# A nanobody interface on a Myxococcales oxidoreductase

The target is a nitroreductase family deazaflavin-dependent oxidoreductase from a Myxococcales bacterium.

Target sequence: MALYFKPRGELLGRISRIHTWLYRKTRGRVGHGLIGLKILLLGSVGRKSGQLRVAPLPYFRVADYLVVIASNAAQAKHPAWYHNIRANPLVDVQLKGERFSARTRVLEGEERERAWRVVTTKEPRYAHYQELVERKIPVVALERVAT

Starting nanobody (VHH) sequence: QVQLQESGGGLVQAGGSLRLSCAASGGTDNINRMAWFRQAPGKAREFAAGIYVLSDSTDYEDSVKGRFTISRDNAKNTMYLQMNSLKPEDTAVYYCAAYVWFRDGNIYSEEGYEYWGKGTQVTVSS

Co-folded model of the target and the binder:
């Protein structure tokens, strides 16, 4: 069952913190699957504040890379993590039990449109989210940084 | 639990150099980031330099940029702080600290860091 909801920012924050805790505690055994989506944890740092922000995000495989979608549950403003990665593209990722650093790249032009088609074909709710907001929803690639 | 031990502190004349080491032991696989904090006499403990464990990306407080270099040796689980062009205002106790993956907190503030060493004194004379 697909859930299309638009919770208040405070409720969204509480849900995200609980989800993050379960995901982290269980190394993704609980929380990797949510409402029909596969979830990773993304940690981004506010450039000025230094505050680490952890968001559980749906991800999609597009060709040979992963993307996350800055839909913010169809809210009018971009999510906080999106603003963080625009200032500092280095993020922390946990995918199930695996942890790695990645460099984010906001997809543009034809590359963005191809990824968007893959995403919305796999999960039509994102096409619906785009109808609910005037901003163009960013599609962000995660490019693993070599260790 | 993670244990951190600093070494390499001492007395040095202004313009000189020191290299601090922080050896980490215990369950270090849960550590995302390591940092040096310093506490000057009569002041709060403040961030100086930090490094991400897997990417080796670094941050520096403005007053030490260009003079201090943080690095890591993955094989030895050891972090280093190379301090060059030292000034009397660099006199402080230097603490090694470690940040756990996805811990809530601020990476530039001491309350974000779960594990701490006991500190090593650096004194820079005029």

Residues are numbered sequentially along each chain, without an antibody scheme. The site consists mainly of target strands spanning L41 to V54 and L90 to S101, with a loop at R47 to S49. The binder's CDR3 supplies most contacts, while CDR1 and CDR2 meet target L90, D92 and R99.

All structures and binding effects described here are computed, not measured. Each design is made from, and compared with, the best one so far, called the baseline.

## CDR3 side chains and the flanking loops

The first mutation, F102Y, alters a binder ring that rests against target R24, L41, G43, V54, D92, V93 and Q94. Carrying it, the binder is predicted to be greatly impaired relative to the baseline. No reliable pose emerges; the largely nonpolar pocket probably has little room for an added hydroxyl.

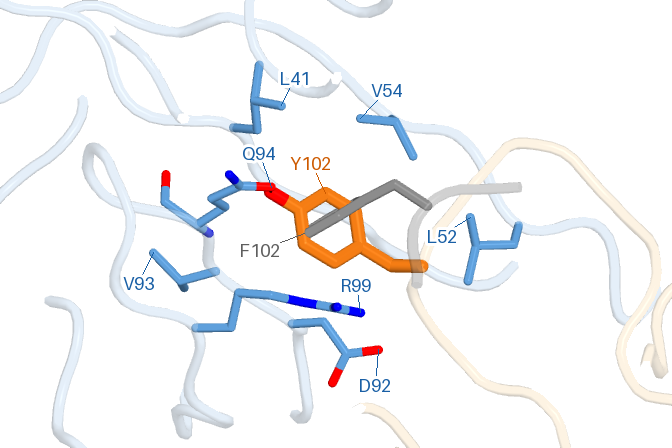
F102Y, with the old side chain gray, the new one orange, and target residues including L41, V54 and V93 blue. These views use one predicted model apiece and draw its polar contacts as dashes; the text counts only contacts that most of the models share.

Mutation I107S replaces a CDR3 residue that lies against target V45 and G50 and shares a backbone hydrogen bond with the latter. If the binder takes it on, engagement will likely be much weaker. The variant cannot be placed with confidence, perhaps because serine lacks the nonpolar surface to cover that valine.

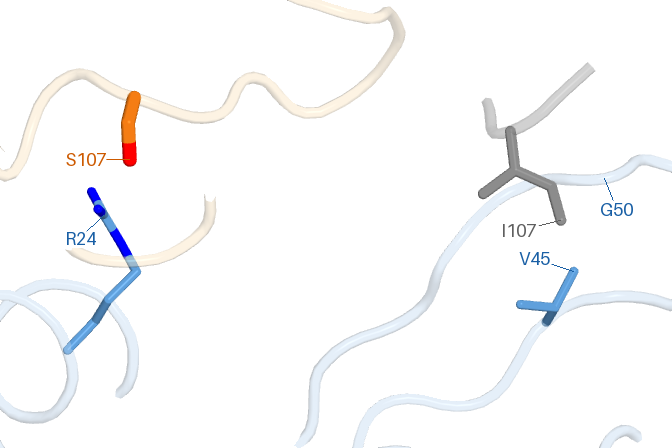
I107S overlaid on the baseline pose, beside target R24, V45 and G50.

The next design combines N32T and Y99T. Binder N32 hydrogen-bonds to target D92, and binder Y99 contacts target L52. When both mutations are introduced, predicted binding declines sharply. The pose is uncertain; either threonine may fall short of its partner, but their effects cannot be separated.

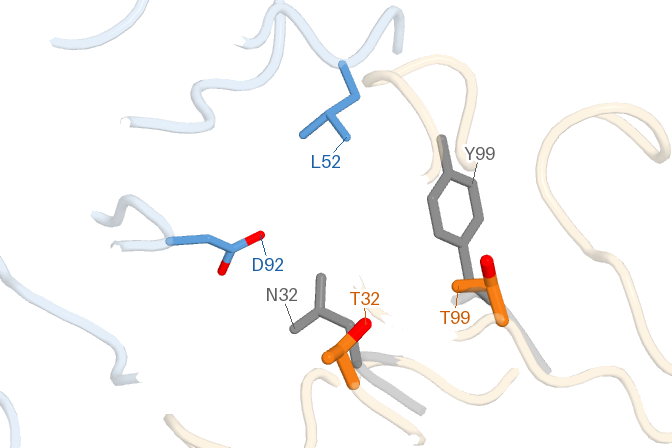
N32T and Y99T overlaid on the baseline pose, with target L52 and D92.

Mutations N30D and N106L replace two binder asparagines: N30 hydrogen-bonds to target R99, while N106 bonds to the backbone of target S49 and touches target G50. This binder is a weaker predicted hit than the baseline and has no dependable pose. Leucine's side chain cannot form a hydrogen bond, a plausible cost, although N30D may also contribute.

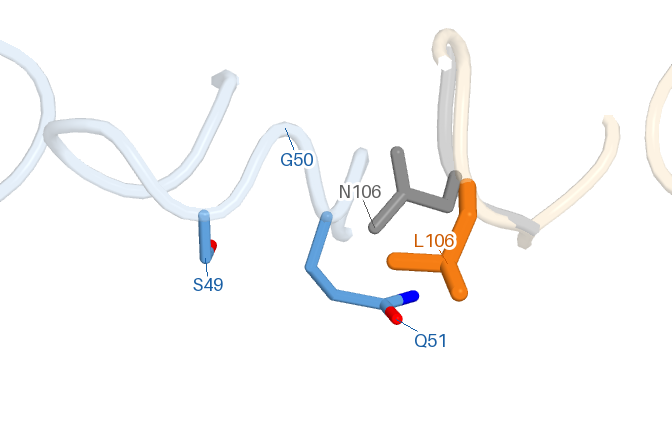
N106L beside target S49, G50 and Q51.

In the design with L54A and R103H, both original residues are peripheral. Binder L54 grazes target R99, F100, S101 and T147, and binder R103 brushes target L52. Versus the baseline, the pair is expected to bind far worse. No convincing pose results, and such faint original contacts do not explain the loss.

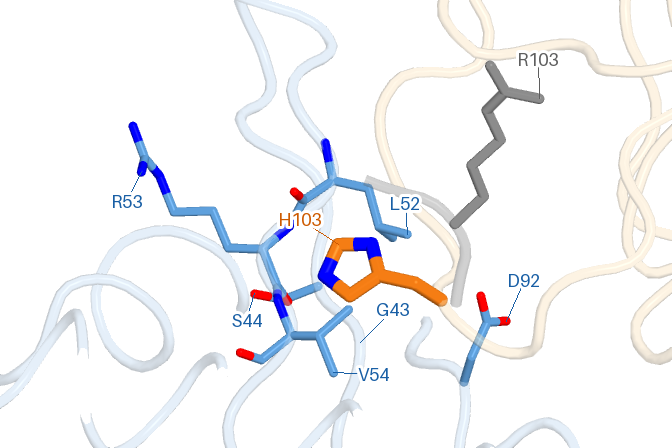
R103H overlaid on the baseline pose, near target L52, R53 and V54.

## The strand edge and the surface around target R99

Mutation G105N adds a side chain where the CDR3 backbone hydrogen-bonds to target Q51 and to the backbone of target L52. It is computed to be strongly affinity-reducing. The binding geometry is unresolved, but glycine may permit a close approach or backbone conformation that asparagine disfavors.

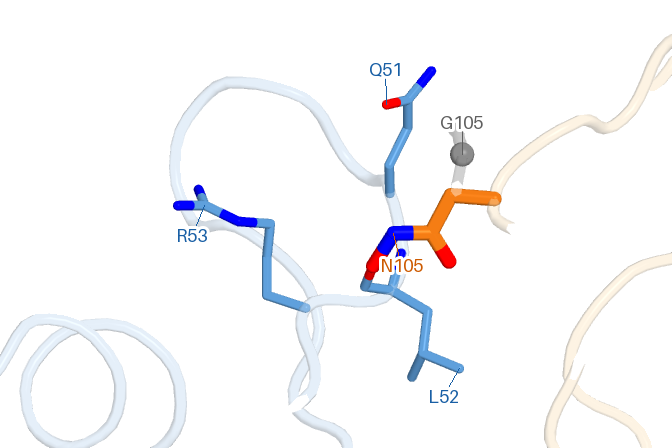
G105N beside target Q51, L52 and R53.

Binder W101 leans on target D92 and R99. Carrying W101L, the binder is modelled as severely impaired in binding. Its placement is unclear; leucine presumably cannot replace the broad aromatic face that suits packing against arginine.

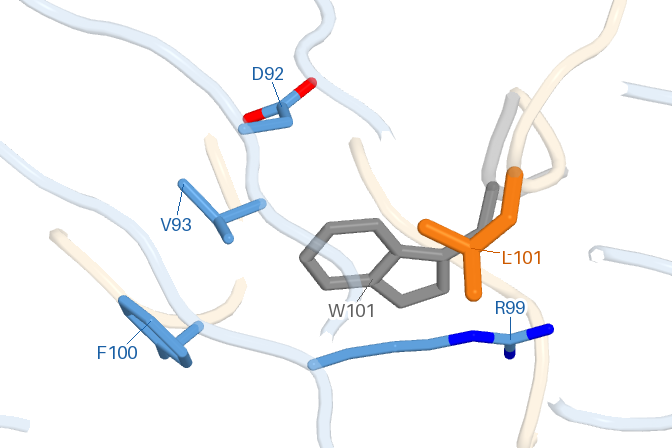
W101L overlaid on the baseline pose, with target D92, R99 and F100.

Mutation G105S puts a smaller side chain than asparagine on the glycine that bonds to target Q51 and L52. With it, engagement will likely be greatly impaired. Again no trustworthy pose is found, and the two substitutions together suggest that even a small side chain disturbs this backbone pairing.

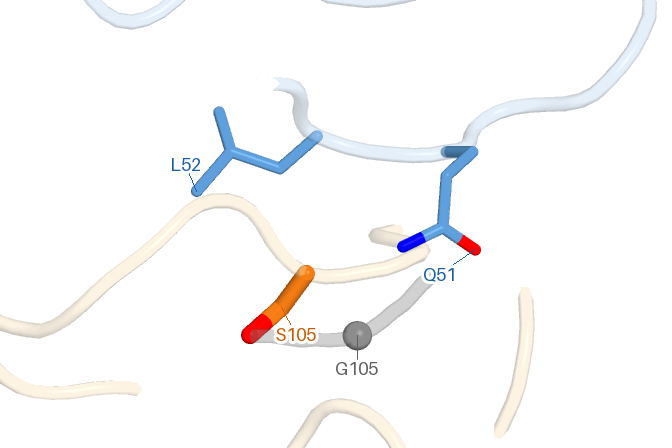
G105S overlaid on the baseline pose, beside target Q51 and L52.

Another design pairs S55E with R103G. Binder S55 only skims target L90, S101 and V145, as binder R103 does target L52. With both introduced, predicted binding falls steeply. The pose is unresolved and the old contacts offer little explanation, though the shift toward negative charge or a more flexible CDR3 could matter.

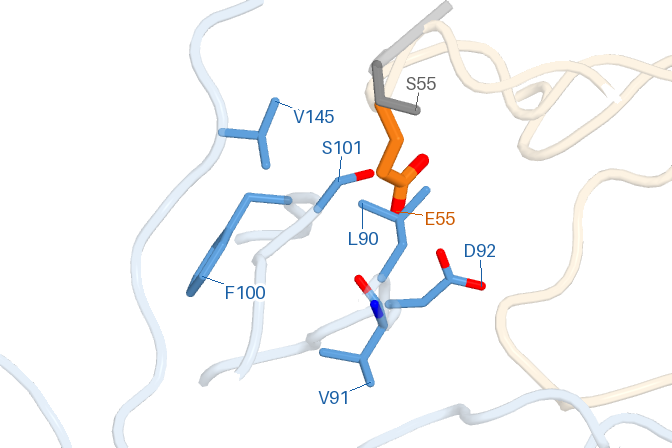
S55E overlaid on the baseline pose, near target L90, S101 and V145.

Mutations N30W and R103Y place aromatic rings at the binder positions that hydrogen-bond to target R99 and brush target L52, respectively. The result is a much weaker predicted hit, without a reliable pose. Every design replacing binder R103 fares poorly, which hints at a role for it, but none changes it alone.

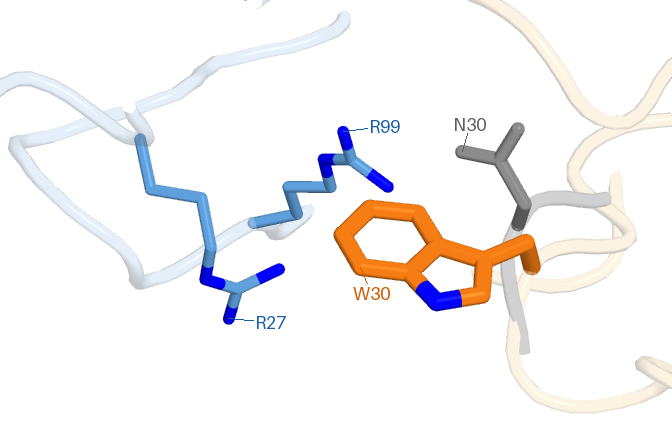
N30W overlaid on the baseline pose, with target R27 and R99.

Mutation N30Q lengthens the CDR1 amide that bonds to target R99. Versus the baseline, it is predicted to bind about equally well, and the starting sequence is retained. Binder Q30 makes no persistent target contact, so the original hydrogen bond appears dispensable.

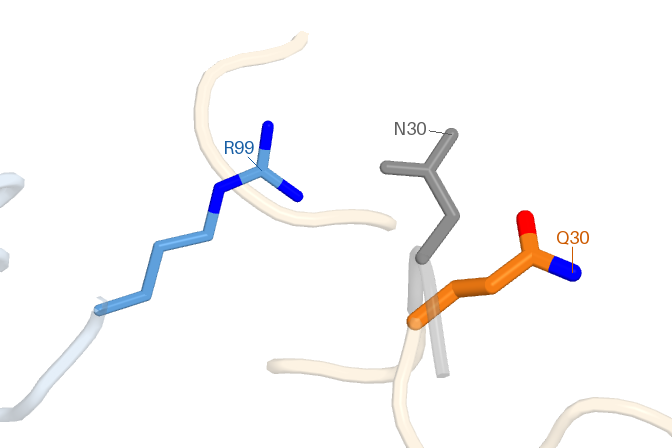
N30Q beside target R99.

## The target surface from V45 to V54

Mutation D104E extends a CDR3 residue that has no lasting contact with the target. It is computed to be strongly affinity-enhancing, and this design becomes the baseline. Binder E104 lies against target R53 and V54 and hydrogen-bonds to that valine's backbone, while binder L54 gains packing against target F100. The extra methylene probably brings the carboxylate within reach of the strand.

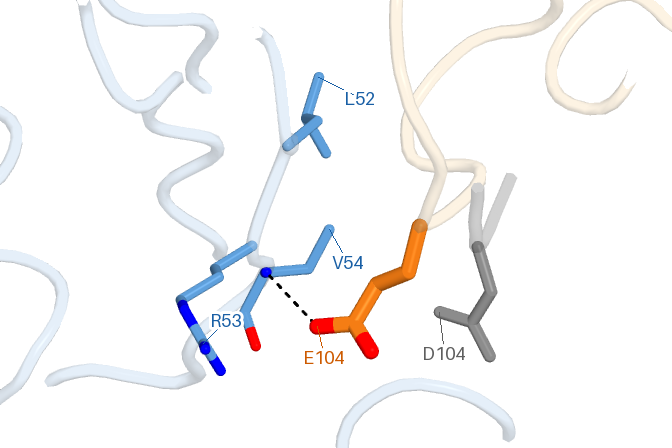
D104E with target L52, R53 and V54.

On this background, I107Q replaces the isoleucine that covers target V45 and G50. Carrying it, the binder is expected to be markedly impaired. Binder Q107 keeps the backbone bond and packing with target G50 but loses target V45. Elsewhere, binder R33 gains a salt bridge to target D92, while binder N30, W101 and N106 lose contacts with target R99, F100 and G50, respectively. Together with I107S, this suggests that the position needs a hydrophobic side chain.

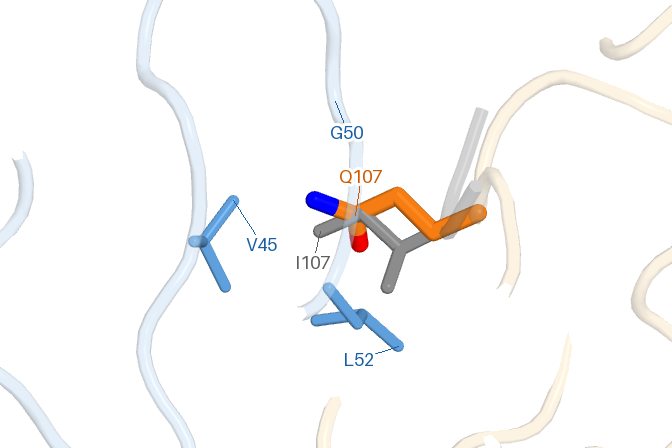
I107Q with target V45, G50 and L52.

Mutation E104Q neutralizes the glutamate that contacts target R53 and bonds to the backbone of target V54. If the binder takes it on, engagement will likely be far weaker. Binder Q104 merely grazes target Q51, L52 and V54, and binder L54 loses its packing against target F100. Length alone thus seems insufficient; a carboxylate may accept the hydrogen bond more strongly and benefit from the neighboring arginine's charge.

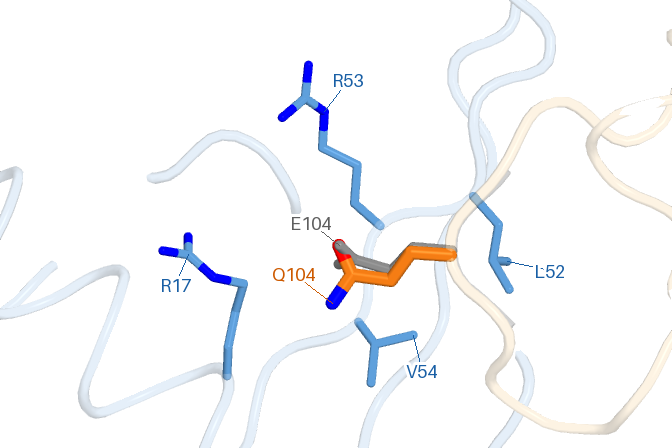
E104Q with target R17, L52, R53 and V54.

The next design keeps binder E104 and adds Y52F and G112S. In the baseline, binder Y52 only lightly touches target V45, L90 and D92, and binder G112 has no stable target contact. When both are introduced, predicted binding improves, and the pair is carried forward. Binder F52 settles against target V45, while binder S112 makes no lasting contact. Binder Y99 gains packing against target L52, the backbone of binder D29 bonds to target R99, and binder Y108 bonds to the backbone of target R47. Binder N32 loses its bond to target D92, and binder W101 its contact with target F100. Removing the hydroxyl may suit the nonpolar valine, but neither mutation is tested alone.

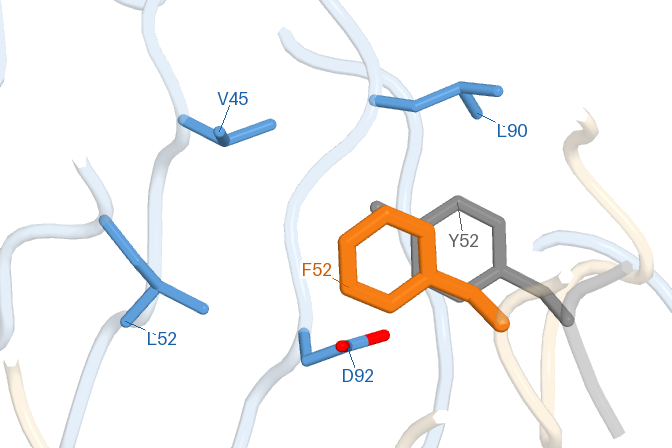
Y52F with target V45, L52, L90 and D92.

## The interface as a whole

The best design carries Y52F, D104E and G112S. It is predicted to bind far better than the starting nanobody, with moderate confidence in the modelled interface.

Final sequence: QVQLQESGGGLVQAGGSLRLSCAASGGTDNINRMAWFRQAPGKAREFAAGIFVLSDSTDYEDSVKGRFTISRDNAKNTMYLQMNSLKPEDTAVYYCAAYVWFREGNIYSEESYEYWGKGTQVTVSS

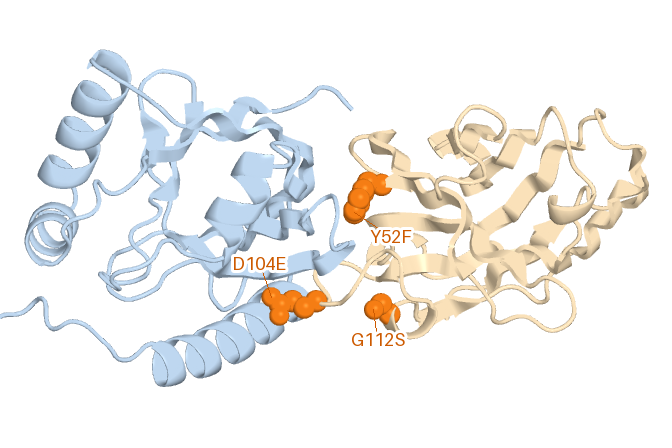
The final complex, with the target pale blue, the binder pale orange and the mutated side chains as orange spheres.

The predictions favor a CDR3 whose backbone pairs with target G50 and L52, with glycine at binder position 105. Around that pairing, they favor binder F102 in the pocket lined by target L41, V54 and V93, binder W101 against target R99, and the hydrophobic binder I107 over target V45. Binder position 104 does best with glutamate, which apparently offers both the reach and the charge to engage target R53 and V54. Binder F52 and S112 are supported only as a pair, and binder position 30 tolerates glutamine.

The same predictions argue against a hydroxyl on binder F102, leucine in place of W101, a side chain at 105, polar residues at 107 and a neutral amide at 104. Retaining binder N32, L54, S55, Y99, R103 and N106 is also prudent, although the evidence for each comes only from paired mutations.